# Mutating a minibinder against a UBN2_3 domain-containing protein

The target is a UBN2_3 domain-containing protein from Pentapetalae.

Target sequence: MTNIKNWKFITLDIFGKNYLSWILDVKLHLSAKKLRHTIEEENIASNEERVTALIFLRHHIDDGLKYEYRTVENPLELWQNLNDRFEHLKVVVLPKALNDWSQLRLK

Starting binder sequence: MSELDEEEREAMRQALLARYLALGSRVADVAAKHPELVPDSIYDLLEDIRETEDLDLKERKIKRLKRMVEELEKRVAKYEEAEANQ

Backbone model:
């Protein structure tokens, strides 16, 4: 019944509280629409593909982030800027959570 | 079981989220190259896990997702091997 087309997409919080889940949602959605390449380096995406991906990204980020990056017209550039802004959450948060749970189970 | 205190439950919740996100990313990578090979049952399970609040049940579903992702990746490898021989 359910597929990615009916997936309820989350909006990226201005402080990145849901950044990791948002990353997954973007990757899954763009991949299913054959637009994943629009956020990959050195892509050959068409203008139509770029505009479609950009509109999608802008619709799913906090209004404050949308305003801050309002002049960015390339989906790859927007994706990279948002990743650079929140990437510390990937490096610190996930490894700590996995380690904390492992330590609890080892008691 | 569910005999953990609240601090331990939160640690488990975050660890399960990390495992879920890692598996989801592997699905997304397959979908990027071969969207037709990703069965609806994987997307259904991904959504079902996201909506599951019982942590023991959520962990069992994540383990099932892991097996499905591993089998998906094996089918993809066979598909790519056959494609390369054409």
């Amino acid at each position: 019944m359910t597929n990615i087309k009916n997936w309820k997409f989350i909006t990226l919080d201005i402080f990145g509280k849901n950044y990791l889940s948002w990353i997954l949602d973007v990757k899954l959605h763009l991949s299913a629409k054959k637009l994943r390449h629009t956020i990959e380096e050195e892509n050959i995406a068409s203008n139509e593909e770029r505009v479609t991906a950009l509109i999608f990204l802008r619709h799913h980020i906090d209004d404050g982030l949308k305003y801050e990056y309002r002049t960015v017209e390339n989906p790859l550039e927007l994706w990279q800027n948002l990743n650079d802004r929140f990437e510390h959450l990937k490096v610190v948060v996930l490894p700590k959570a996995l380690n904390d749970w492992s330590q609890l189970r080892l008691k | 079981m569910s005999e953990l205190d609240e601090e331990e439950r939160e640690a488990m919740r975050q660890a399960l989220l990390a495992r879920y996100l890692a598996l989801g990313s592997r699905v997304a990578d397959v979908a990027a190259k071969h969207p037709e090979l990703v069965p609806d049952s994987i997307y259904d399970l991904l959504e079902d896990i996201r909506e599951t609040e019982d942590l023991d049940l959520k962990e069992r579903k994540i383990k099932r997702l892991k097996r499905m992702v591993e089998e998906l990746e094996k089918r993809v490898a066979k598909y790519e091997e056959a494609e390369a021989n054409q």

Every structure and binding effect described here is a computational prediction, not a measurement.

## Step 1: A11I + S25E

On the binder's first helix, A11 grazes the target's A97, W101 and L104, and S25 grazes its L24 and K27. What do isoleucine and glutamate do in their place?

Together they are expected to help, and this design becomes the baseline. I11 rests against the target's D100 and W101, while E25 forms a salt bridge with K27. Added hydrophobic contact and charge pairing are both plausible reasons, though neither is tested alone.

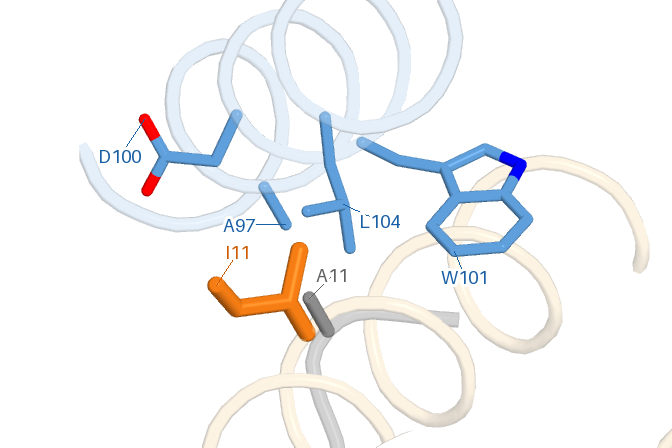
A11I beside target A97, D100, W101 and L104, with the old side chain in gray, the new one in orange and target residues in blue. Only one of the repeated predictions is pictured each time, with dashes for its possible hydrogen bonds; the text counts only contacts that most of the models share.

## Step 2: L46I + D56E

The binder's L46, on helix 2, leans on target W7, while D56 on helix 3 makes no lasting contact. How does L46I + D56E compare with the baseline?

It is predicted to be neutral and is not kept. I46 holds on to W7 and reaches target L28, and E56 stays clear of the target. Both mutations preserve side-chain character, which may be why little changes.

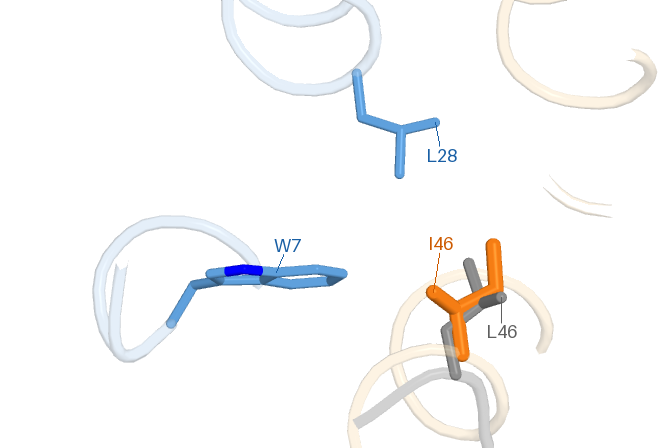
L46I with target W7 and L28.

## Step 3: A15L + E25Q

In helix 1, A15 sits against target W101 and E25 pairs with target K27. What follows from enlarging the first and neutralizing the second?

The design is predicted to bind much more weakly, so the baseline stays. L15 contacts L98 and W101, but the binder's L4 loses W101 and its A18 loses L98. Q25 offers K27 a hydrogen bond in place of the salt bridge. Crowding, the missing charge or both could be responsible.

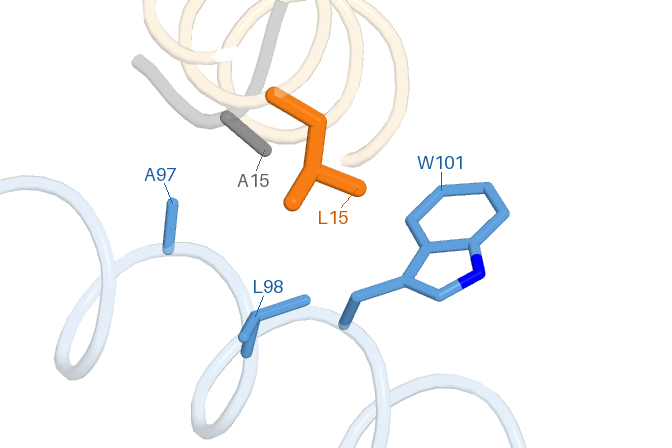
A15L with target A97, L98 and W101.

## Step 4: G24V + A32T

Further along helix 1, G24 brushes target L24 and A32 lies against target R36. How do valine and threonine fare here?

They are expected to hurt badly and are dropped. The binder can no longer be placed on the target with confidence, so there are no new contacts to read. These β-branched residues may need too much room or suit the helix poorly, but that is conjecture.

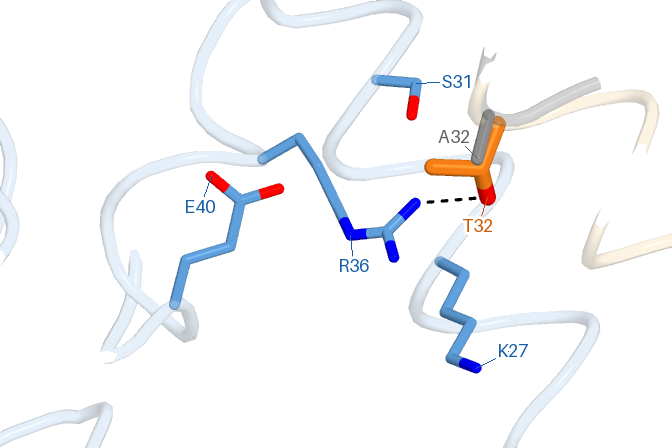
A32T with target K27, S31, R36 and E40.

## Step 5: L17F

The binder's L17, in helix 1, only skims target S21. Does an aromatic ring change anything?

No appreciable effect is predicted, and leucine stays. F17 settles against S21, while the binder's A18 loses target L94. A small polar serine probably offers the ring little, and the gain and loss may cancel.

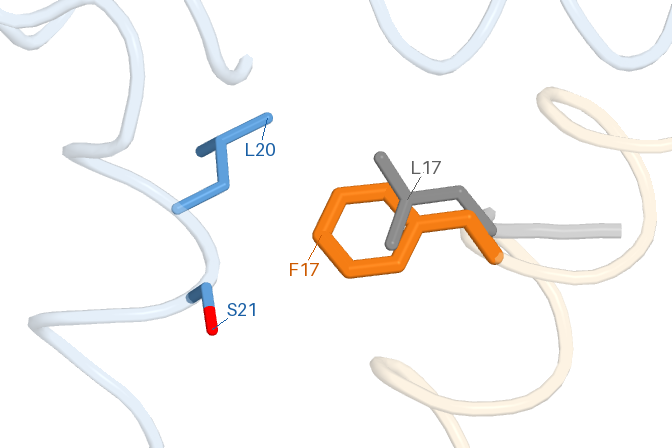
L17F with target L20 and S21.

## Step 6: L46I + E59D

The binder's L46 contacts target W7, and E59 on helix 3 has a faint contact with target R105. What happens with isoleucine at 46 and a shorter acid at 59?

This pair is predicted to be neutral, leaving the baseline in place. I46 retains W7 and D59 falls out of steady contact. The binder's L4 also loses W101, and its A28 loses K27. Isoleucine again seems tolerated, and the R105 contact appears to matter little.

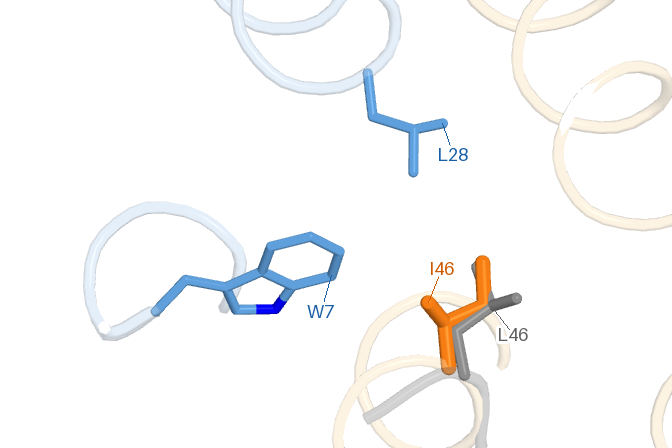
L46I shown alongside target W7 and L28.

## Step 7: A15I + D44E

A15 of the binder rests on target W101, whereas D44 in helix 2 has no regular partner. Which way does A15I + D44E move the prediction?

The mutations are expected to hurt and are discarded. I15 meets the target's L94 and A97 instead of W101, and E44 finds no partner. Nearby contacts rearrange: binder E7 and I11 gain L104, I11 also gains A97, E8 loses L104, and A18 loses L98. The extra bulk at 15 may be shifting helix 1.

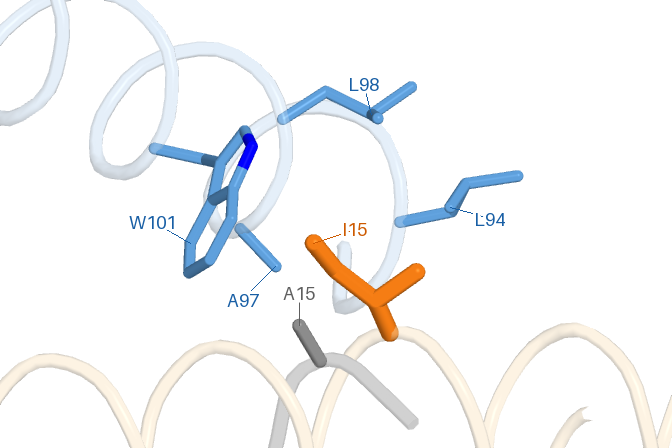
A15I with target L94, A97, L98 and W101.

## Step 8: G24M + D40H

The binder's G24 lightly touches target L24, and D40 in helix 2 hovers by the target's M1, T2 and N3. What do methionine and histidine bring?

Weaker binding is predicted, and the baseline is unchanged. M24 reaches the target's W7, L24, D25 and L28, H40 meets M1, and other contacts form nearby. However, binder E25 loses its salt bridge to K27, and A28 loses K27 too. Filling the space beside glycine may cost more than the new contacts return.

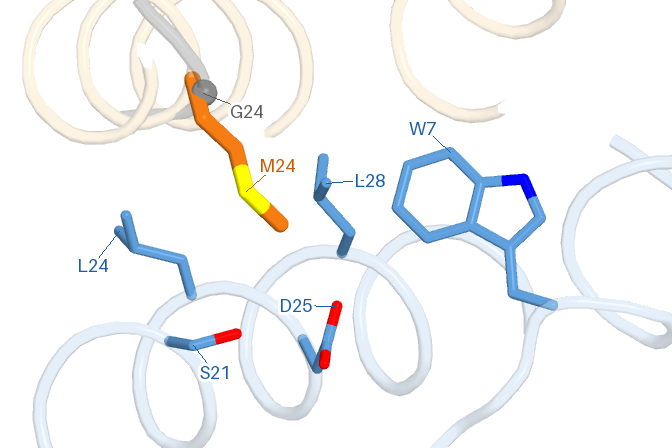
G24M with target W7, S21, L24, D25 and L28.

## Step 9: A15L + A28L

In helix 1, A15 contacts target W101, while A28 nestles against target K27 and L28 and makes a backbone hydrogen bond with R36. What if both become leucine?

The change is predicted to be strongly deleterious and is rejected. No reliable bound arrangement emerges. The alanines may mark places where the helix runs too close to the target for leucine, although the pair cannot show how much each contributes.

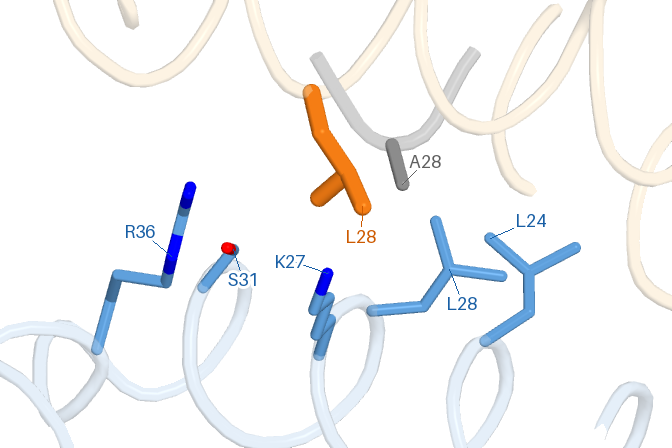
A28L with target L24, K27, L28, S31 and R36.

## Step 10: Q14L + L46Y

The binder's Q14, in helix 1, just reaches target A97, and L46 lies on target W7. How does the interface respond to leucine at 14 and tyrosine at 46?

Binding is predicted to be far weaker, so neither is kept. L14 contacts A97, Y46 spans the target's W7, L24 and L28, and binder I11 gains L104. These added contacts do not explain the decline. One possibility is that tyrosine's rigid ring and polar hydroxyl fit this hydrophobic patch poorly.

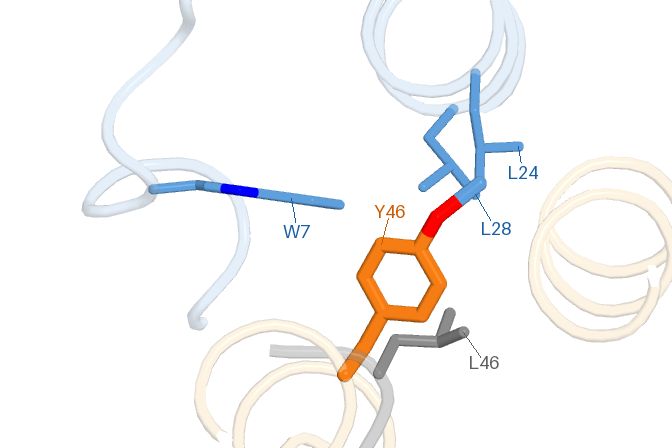
L46Y with target W7, L24 and L28.

## Step 11: A15I + L21F

Along helix 1, A15 touches target W101 and L21 covers target L20 and L24. What is the effect of two larger hydrophobic side chains?

They are expected to hurt, and the baseline holds. F21 adds target I23 and binder L17 gains L20, but I15 has no stable contact and binder L4 loses W101. Every design that enlarges A15 has fared worse, which suggests limited room there, though each carries a second mutation.

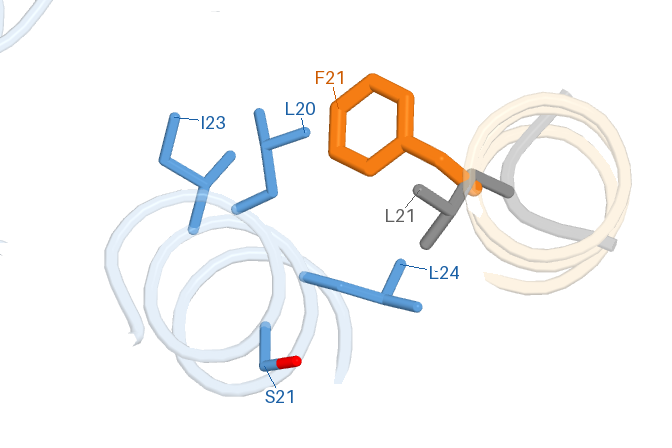
L21F with target L20, S21, I23 and L24.

## Step 12: L46F

The binder's L46 sits against the indole ring of target W7. How does phenylalanine do as the only mutation?

It is predicted to be deleterious and is set aside. F46 still contacts W7, and binder I11 gains L104, so the contacts give no clear cause. Taken with the tyrosine result, this suggests that position 46 suits aliphatic side chains better than rings.

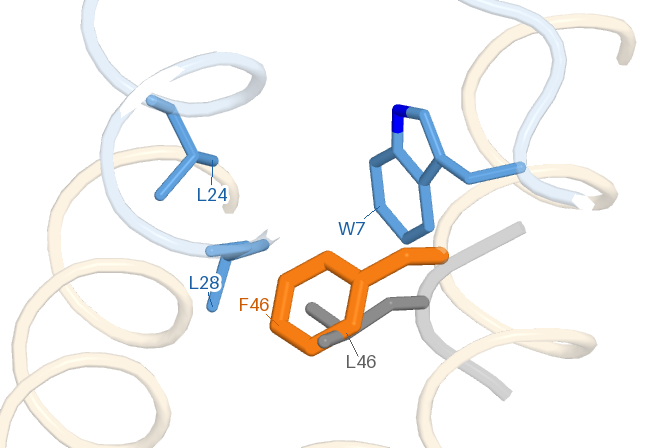
L46F with target W7, L24 and L28.

## Step 13: E47Y

Next along helix 2, the binder's E47 makes glancing contact with target W7 and K8. What does tyrosine do at this position?

The design is predicted to bind more tightly, and E47Y joins the baseline. Y47 lies against W7, and here a single mutation can take the credit. Its ring probably covers tryptophan surface that a charged glutamate uses poorly. Adjacent positions facing the same target residue can thus favor different chemistry.

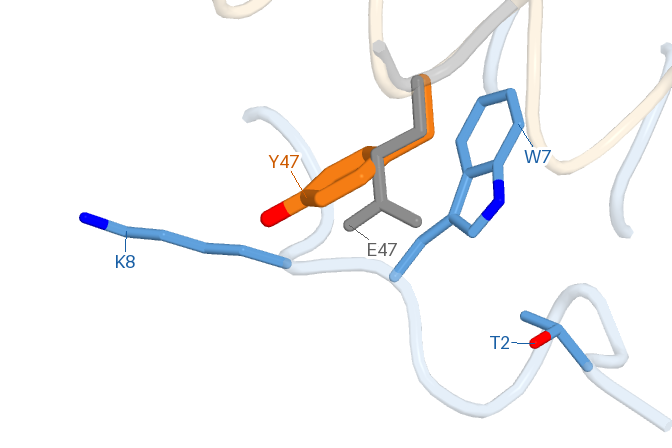
E47Y with target T2, W7 and K8.

## Step 14: M12Q + L46M

The binder's M12, in helix 1, contacts target W101, and L46 contacts target W7. What comes of putting glutamine and methionine beside these tryptophans?

The pair is predicted to be beneficial and is carried forward. Q12 and M46 keep the same partners, and binder L21 gains target S21. Meanwhile binder L4 loses W101, D40 loses M1, and A28 loses its backbone hydrogen bond with R36. The contacts leave the improvement unexplained. Flexible methionine may fit W7 more comfortably, but neither mutation is isolated.

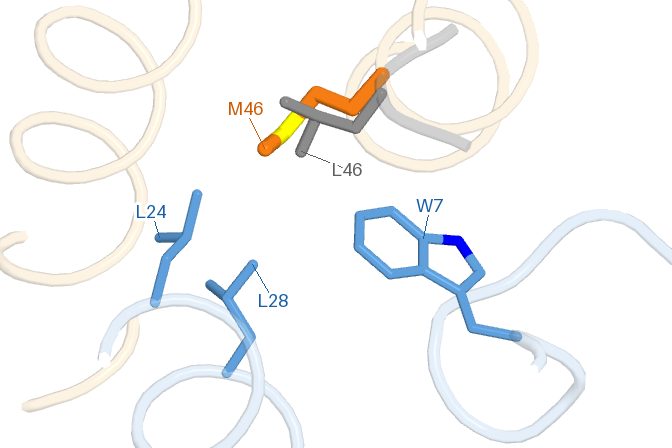
L46M with target W7, L24 and L28.

## Step 15: A18V

A18 in the binder's first helix rests against target L94 and L98. How does valine compare between these leucines?

Valine is expected to hurt, so alanine remains. V18 has the same partners, binder L21 gains L24, and A28 regains its bond with R36. On helix 2, however, Y43 loses target I4 and D44 loses T2. The added bulk may tilt the binder enough to loosen that distant edge.

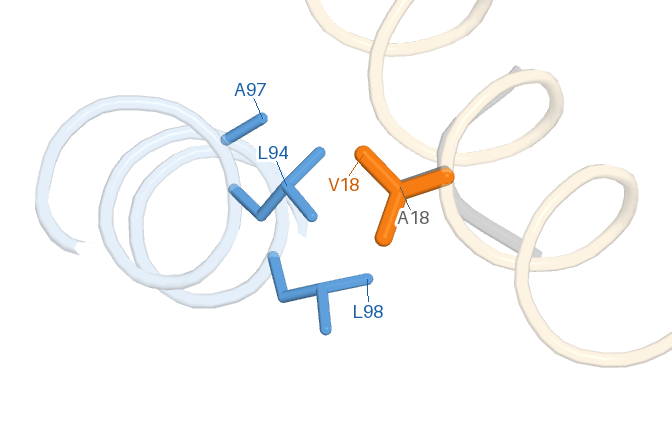
A18V with target L94, A97 and L98.

## Step 16: D40E

The binder's D40 skims target T2 and N3. Does lengthening this acid matter?

The prediction is essentially unchanged, and D40 stays. E40 only brushes the target's N3 and I4, while binder D44 loses T2. Either acid probably remains mostly in solvent at this rim.

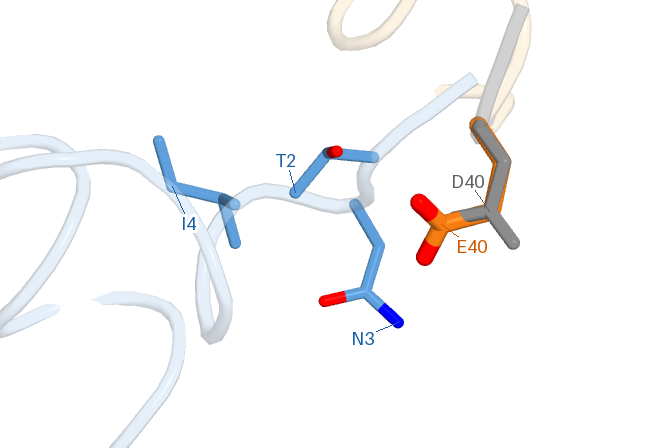
D40E with target T2, N3 and I4.

## Step 17: Q12N + Q14L

In helix 1, Q12 lies against target W101 and Q14 grazes target A97. What results from shortening one and making the other hydrophobic?

This design is predicted to bind more weakly and is not adopted. N12 keeps W101 and L14 contacts A97. Binder L21 trades S21 for L24, E25 leans on K27, and A28 regains its bond with R36. No clear cause shows in these contacts. Asparagine's poor helix propensity could contribute, as could Q14L, which appears in both this decline and that of step 10.

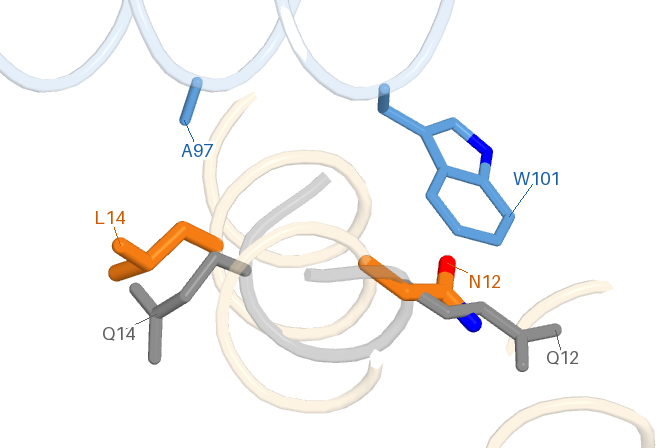
Q12N + Q14L with target A97 and W101.

## What the target wants from a binder

The best design comes from step 14 and carries A11I + M12Q + S25E + L46M + E47Y. Its modelled interface is confident, and it is predicted to bind much more tightly than the starting design.

Final binder sequence: MSELDEEEREIQRQALLARYLALGERVADVAAKHPELVPDSIYDLMYDIRETEDLDLKERKIKRLKRMVEELEKRVAKYEEAEANQ

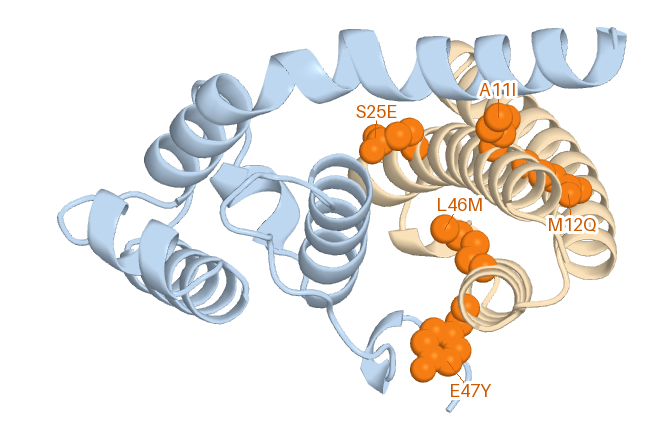
The final complex, with the target in pale blue, the binder in pale orange and side chains that differ from the start as orange spheres.

The predictions favor a binder that covers both target tryptophans. Helix 1 surrounds W101 with hydrophobic I11, the long polar Q12 and small A15, while E8 and I11 meet L104. Further along, binder L21 covers target L20 and S21, and acidic E25 pairs with K27.

Helix 2 engages target W7 through an aliphatic residue at 46, methionine in the best design, and tyrosine at 47, the only gain traced to a single mutation. Binder R50 also lies on W7, hydrogen bonds to the backbone of K8 and forms a salt bridge with D25. Y43 covers target I4 and L28. Neither Y43 nor R50 is varied, so their importance is inferred from structure alone.

The predictions disfavor rings at binder position 46 and extra bulk at A18. They also favor leaving A15, G24, A28 and A32 small and keeping Q14, though that evidence comes from paired mutations. Conservative swaps at 40, 56 and 59 appear to offer little. Additional contacts are not enough on this target: several bulkier designs touch more of it and are still predicted to bind more weakly.